Researcher: The target is a transcriptional regulator from Hafnia alvei: MDLKTYLKSNRITQQQFADIVGCSQSSISSVIKGKSKFGPETAVEVAAATNYEVTPHELRPTIFIRPTDGIPEEHQNTTKEN
The starting antibody Fv, numbered sequentially along each chain, is: VH: QVQLVQSGAEVKKPGSSVKVSCKASGGSISNGGSSWVRQAPGQGLEWMGWIFPILRTTNYAQKFQGRVIITADESSNTAYMELNSLKSEDTAVYYCAKDEPDYDDDDEEADASILNIWGQGTMVTVSS VL: DIVLTQTPLSLPVSLGDQASISCRSSQSLDDDKGDSRLHWYLQKPGQSPKLLIYKASNRFSGVPDRFSGSGSGTDFTLKISRVEAEDLGVYFCSQRYQDLRLTFGAGTKLELK

Modeller: All structures and binding effects here are predictions from computer models, not measurements.

Researcher: What does heavy E100D + heavy D111E + light K33F do?

Modeller: Predicted binding is much weaker, and the mutant has no reliable placement. Heavy Glu100 originally forms a salt bridge with target Arg11, while heavy Asp111 only grazes target Thr13 and light Lys33 has no steady partner. No single mutation can be blamed.

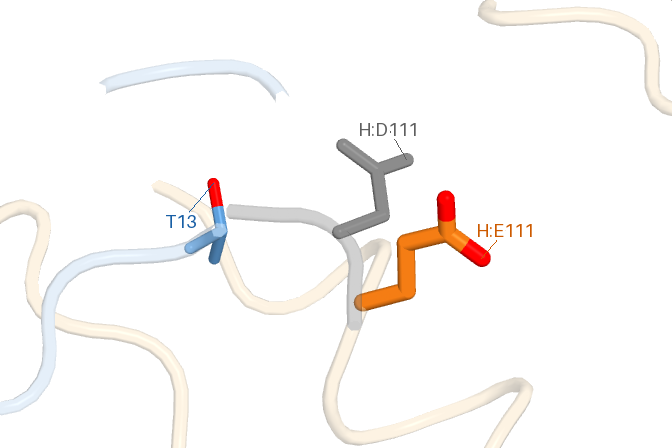
Heavy D111E near target Thr13, overlaid on the baseline pose, with the old side chain gray, the new one orange and the target blue. In every panel, a dashed line is a polar contact in that particular model; the text follows the consensus of the predictions, so the two can differ.

Researcher: And heavy N31T + heavy D111E + light K33F?

Modeller: Predicted binding is about the same, so the baseline stays. Heavy Thr31 rests against target Arg11 as asparagine did. Heavy Glu111 gains a salt bridge to target Lys8 and light Phe33 meets target Gln25, but heavy Ile54 loses target Tyr6.

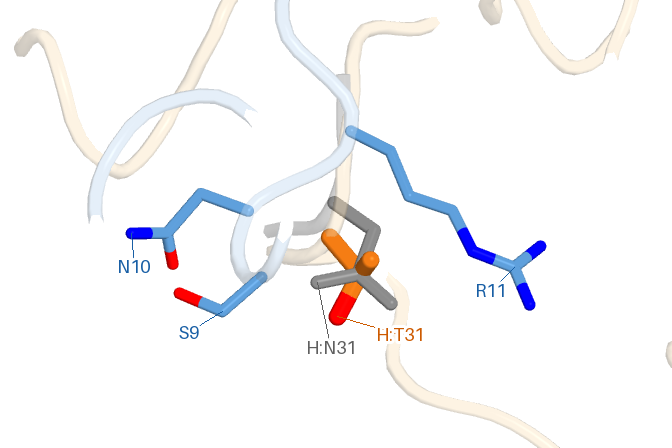
Heavy N31T with target Ser9, Asn10 and Arg11.

Researcher: How about heavy I54H + heavy D99H + heavy E109K + heavy A112L?

Modeller: That is expected to hurt badly, leaving no dependable pose. In the baseline, heavy Ile54 lies against target Tyr6 and Asn10, and heavy Asp99 hydrogen-bonds to target Gln16; the other two positions make only glancing contact. Losing a hydrophobic side chain and two negative charges could each matter.

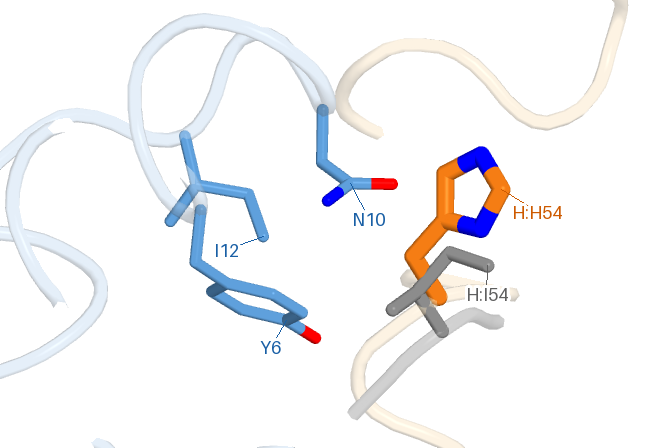
Heavy I54H with target Tyr6, Asn10 and Ile12.

Researcher: What about heavy N31T + heavy E109D + heavy D111E + light Y97L?

Modeller: Predicted binding is stronger, and this becomes the baseline. Heavy Thr31 touches target Asn10 as well as Arg11, while the other mutated residues make little or no contact. Heavy Glu108 switches its salt bridge from target Lys4 to Lys33, and heavy Ala112 settles against target Gln16 as heavy Asp99 loses its hydrogen bond there. The gain may come from a repositioned CDR-H3, but belongs to the set as a whole.

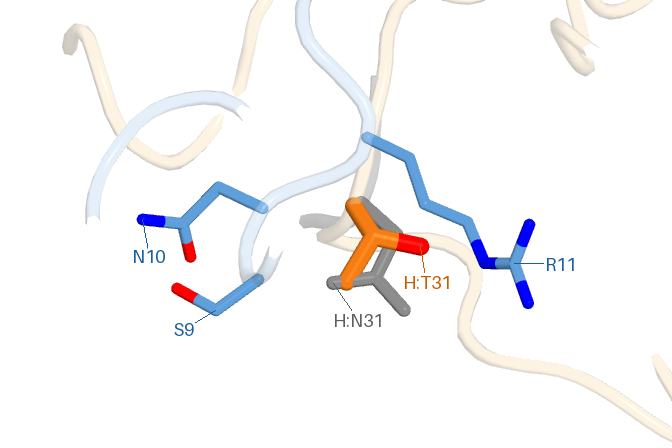
Heavy N31T beside target Ser9, Asn10 and Arg11.

Researcher: From there, heavy E108D + light K33F?

Modeller: The pair is predicted to be very damaging. The shorter heavy Asp108 still touches target Lys33 but loses the salt bridge. Light Phe33 spreads over target Gln25, Ser26 and Ser29, where lysine made little contact, yet heavy Tyr103 loses target Lys8 and heavy Ala112 loses target Thr13 and Gln16.

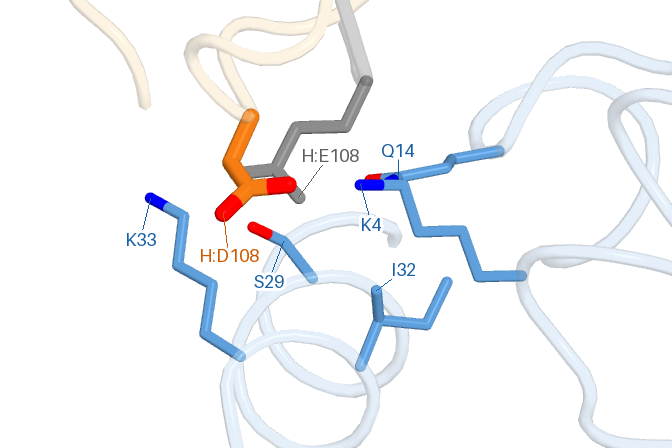
Heavy E108D with target Lys4, Gln14, Ser29, Ile32 and Lys33.

Researcher: What happens with heavy G32Y + heavy R56N + heavy D99T + heavy P101E?

Modeller: Predicted binding is far weaker, with no convincing docked structure. Heavy Gly32 makes a backbone-to-backbone hydrogen bond with target Asn10, a close approach that may leave no room for a ring. Heavy Arg56 against target Asn51, Pro101 against target Thr13 and Asp99 near target Gln16 change too, so the cause is unresolved.

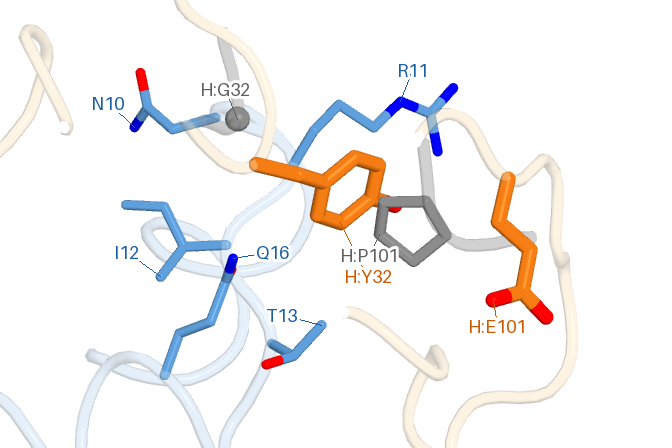
Heavy G32Y + heavy P101E with target Asn10, Arg11, Ile12, Thr13 and Gln16.

Researcher: And heavy G32D + heavy Y103P + heavy E108D?

Modeller: These are expected to hurt severely, and the pose becomes uncertain. They alter the glycine bonded to target Asn10, the ring against target Lys8 and the glutamate paired with target Lys33. Proline may also constrain CDR-H3.

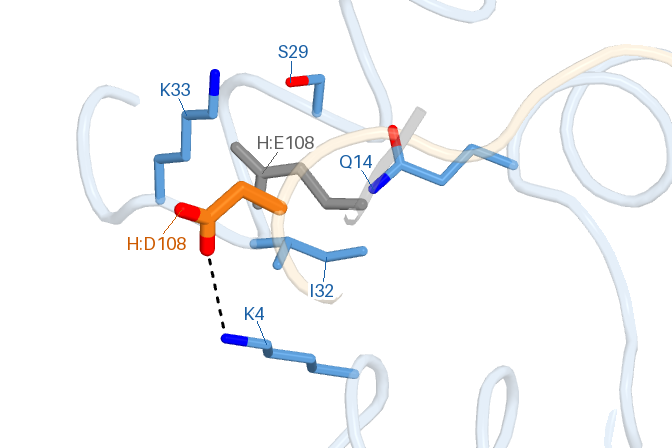
Heavy E108D amid target Lys4, Gln14, Ser29, Ile32 and Lys33.

Researcher: What does heavy S113A do alone?

Modeller: It is predicted to be tolerated without real gain, so it is not kept. Serine only brushes target Gln16 and alanine has no steady contact, suggesting the hydroxyl is dispensable. Heavy Asp99 regains its hydrogen bond to that glutamine while heavy Ala112 moves off it.

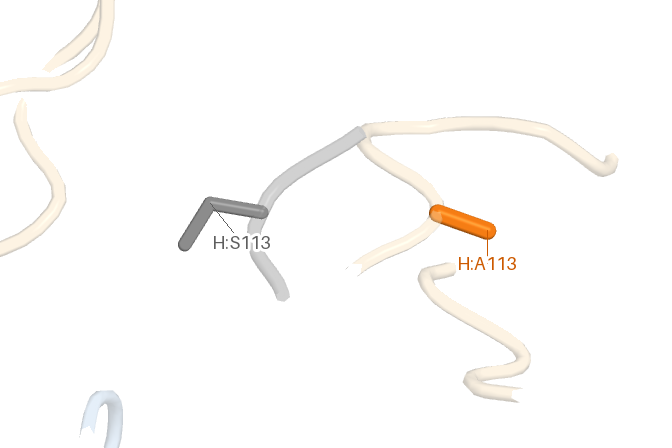
Heavy S113A, with the old binder overlaid on the new pose and no target residue close enough to draw.

Researcher: How does heavy G32W + heavy E108D fare?

Modeller: Predicted binding is much weaker, without a trustworthy pose. The backbone bond to target Asn10 and the salt bridge to target Lys33 are both at stake. Tyrosine, aspartate and tryptophan at heavy 32 all accompany large losses, which suggests glycine fits best, though it never changes alone.

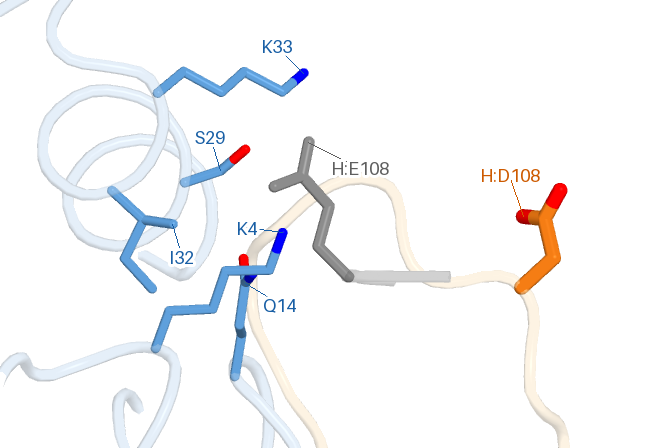
Heavy E108D overlaid on the baseline pose, with target Lys4, Gln14, Ser29, Ile32 and Lys33.

Researcher: And light K33F by itself?

Modeller: On this baseline it is predicted to be very damaging. Lysine skims target Gln15 and Gln25, whereas phenylalanine lies against target Gln25 and Ser26. Heavy Ala112 again loses target Thr13 and Gln16, although heavy Ser113 gains a hydrogen bond to the latter. The ring may win its contacts here by shifting CDR-H3.

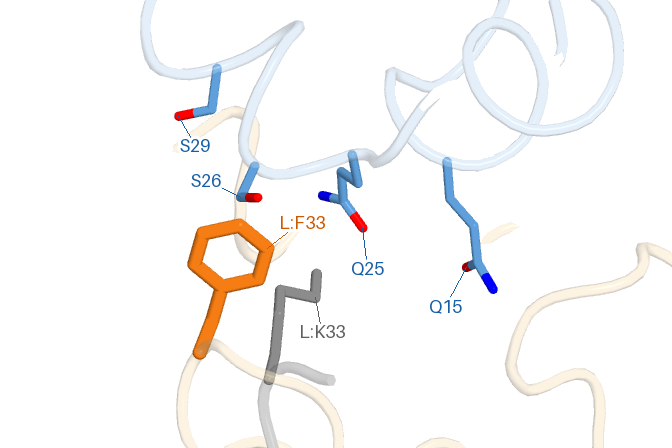
Light K33F with target Gln15, Gln25, Ser26 and Ser29.

Researcher: What about heavy I54L + heavy E100G?

Modeller: That is expected to hurt greatly, and no placement is reliable. Leucine reshapes the side chain against target Asn10, and glycine removes the carboxylate paired with target Arg11. The lost charge is a plausible cause, but is not isolated.

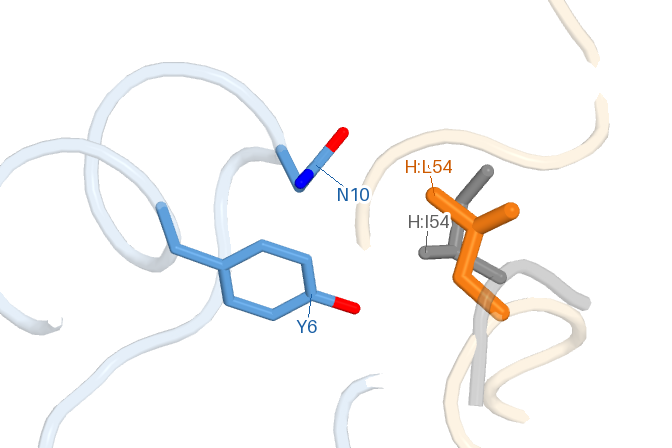
Heavy I54L with target Tyr6 and Asn10.

Researcher: And heavy E108D + light Q98K?

Modeller: The pair is predicted to be advantageous and becomes the baseline. Heavy 108 trades its salt bridge with target Lys33 for a backbone hydrogen bond to target Gln14, and heavy Glu100 nestles against target Arg11. Light 98 has no steady contact before or after, so contacts do not explain its part. E108D can evidently belong to an improved mutant.

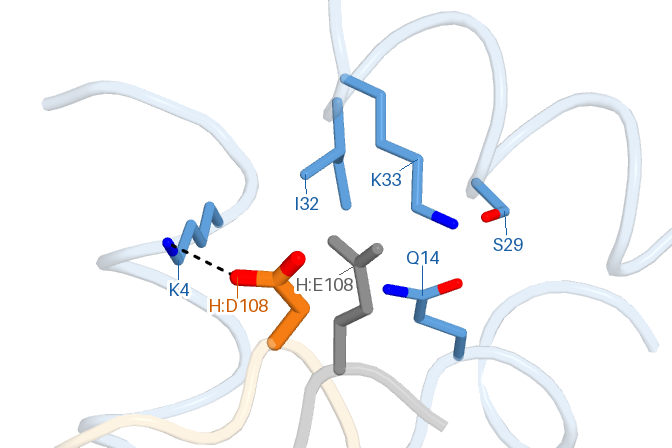
Heavy E108D near target Lys4, Gln14, Ser29, Ile32 and Lys33.

Researcher: What does heavy T31I do?

Modeller: Predicted binding is far weaker. Isoleucine touches target Asn10 and Arg11 just as threonine does, but heavy Pro101 loses a backbone hydrogen bond to target Arg11, heavy Ile54 loses target Tyr6, and light Arg37 loses target Gln15. Since asparagine and threonine are both accommodated, this polar spot may prefer a compact polar side chain.

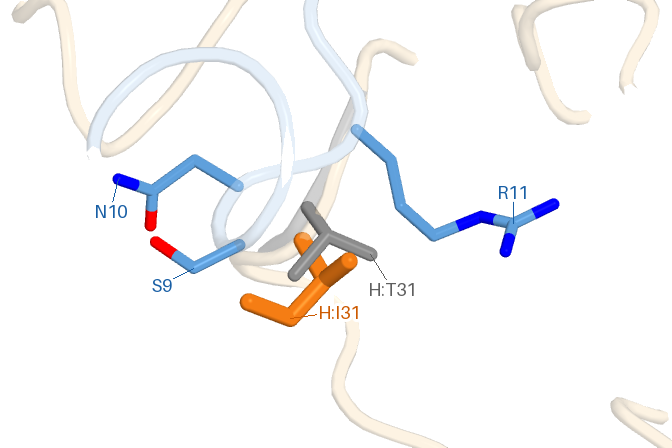
Heavy T31I with target Ser9, Asn10 and Arg11.

Researcher: How about light R96Y?

Modeller: It is expected to help, and is carried forward. Arginine has no steady contact, whereas tyrosine lies along target Gln15 and Gln16 and hydrogen-bonds to their backbone and to target Asp19. A hydroxyl-bearing ring probably suits this polar helix by offering both a flat surface and hydrogen bonding. The backbone of light Asp99 also gains a bond to target Asp19.

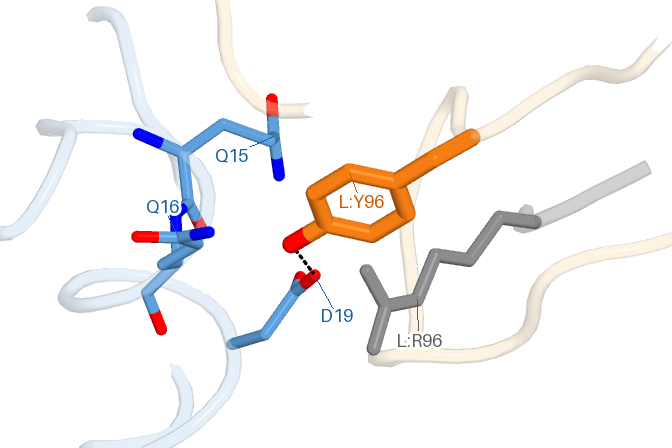
Light R96Y with target Gln15, Gln16 and Asp19.

Researcher: And heavy E100D + heavy S113A + light K33F?

Modeller: Predicted binding is stronger, giving a new baseline. Heavy Asp100 keeps the salt bridge to target Arg11. Heavy Ala113 and light Phe33 turn glancing contacts into firmer ones, the first with target Gln16, the second with target Gln25 and Ser29. Heavy Asp108 now pairs with target Lys8, and heavy Asp109 hydrogen-bonds to target Gln14 and Gln25. All three mutations appear earlier in neutral or damaging mutants, so their value seems to depend on the surrounding residues.

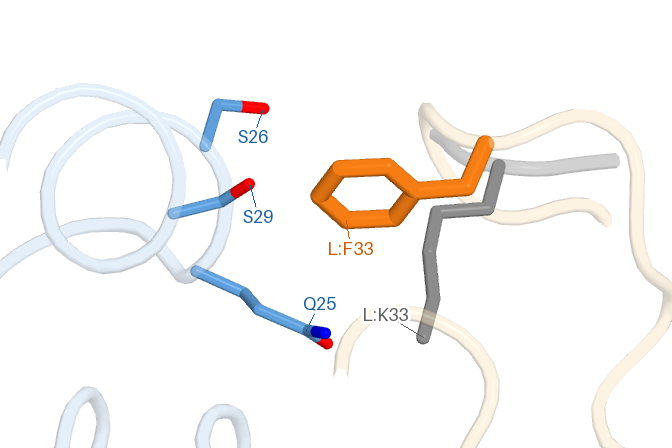
Light K33F with target Gln25, Ser26 and Ser29.

Researcher: What about heavy Y103W + light R37I?

Modeller: They are predicted to be very damaging, so the baseline stands. Tryptophan reaches target Leu7, Lys8 and Ile12, where tyrosine has no steady contact on this baseline, but isoleucine cannot make light Arg37's hydrogen bond to target Gln25. Heavy Asp109 loses its bonds to target Gln14 and Gln25, and heavy Asp108 swaps target Lys8 for Lys4. The added packing apparently cannot repay the disrupted polar network.

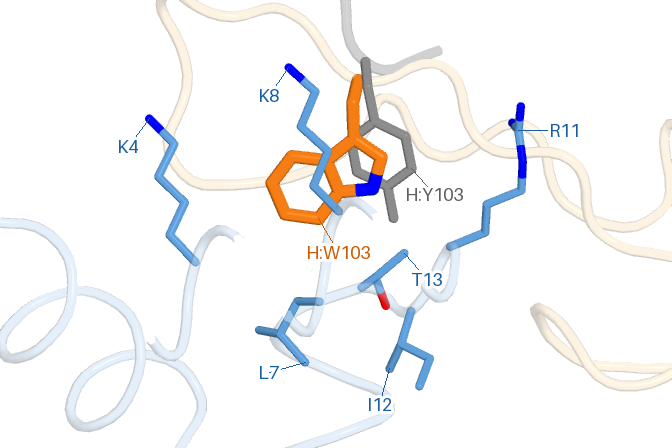
Heavy Y103W with target Lys4, Leu7, Lys8, Arg11, Ile12 and Thr13.

Researcher: Which design is best overall?

Modeller: The one carrying heavy N31T + E100D + E108D + E109D + D111E + S113A and light K33F + R96Y + Y97L + Q98K. Its modelled interface is confident, and its predicted binding is far stronger than at the start: VH: QVQLVQSGAEVKKPGSSVKVSCKASGGSISTGGSSWVRQAPGQGLEWMGWIFPILRTTNYAQKFQGRVIITADESSNTAYMELNSLKSEDTAVYYCAKDDPDYDDDDDDAEAAILNIWGQGTMVTVSS VL: DIVLTQTPLSLPVSLGDQASISCRSSQSLDDDFGDSRLHWYLQKPGQSPKLLIYKASNRFSGVPDRFSGSGSGTDFTLKISRVEAEDLGVYFCSQYLKDLRLTFGAGTKLELK

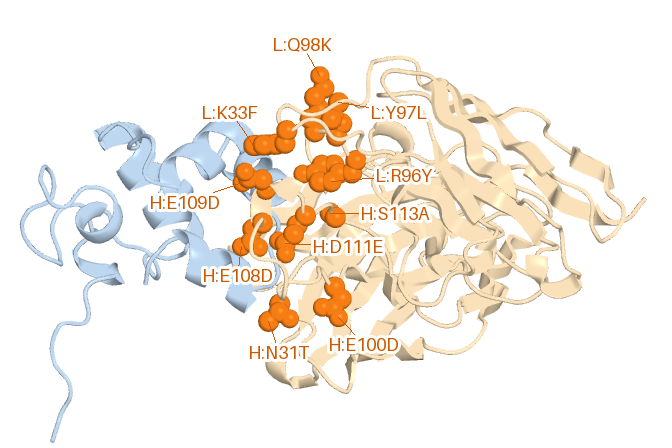
The final complex, target pale blue and binder pale orange, with side chains that differ from the start as orange spheres.

Researcher: What does this target want from a binder?

Modeller: The predictions favor hydrophobic heavy Phe52 and Leu55 over the patch around target Ile12 and Ile20, with heavy Gly32, Ile54 and a compact polar residue at heavy 31 near target Asn10. They favor acids at heavy 100, 108 and 109, facing target Arg11, Lys8 and Lys33 respectively. On the light chain, they favor Tyr96 along target Gln15, Gln16 and Asp19, Leu100 against target Ile20, and Arg37 bonded to target Gln25. Light Phe33 fits only in some backgrounds.

They disfavor isoleucine at heavy 31 and, less certainly because the mutations come in groups, replacing heavy Gly32, stripping acids from CDR-H3, or trading the hydrogen bonds around target Gln25 for hydrophobic bulk.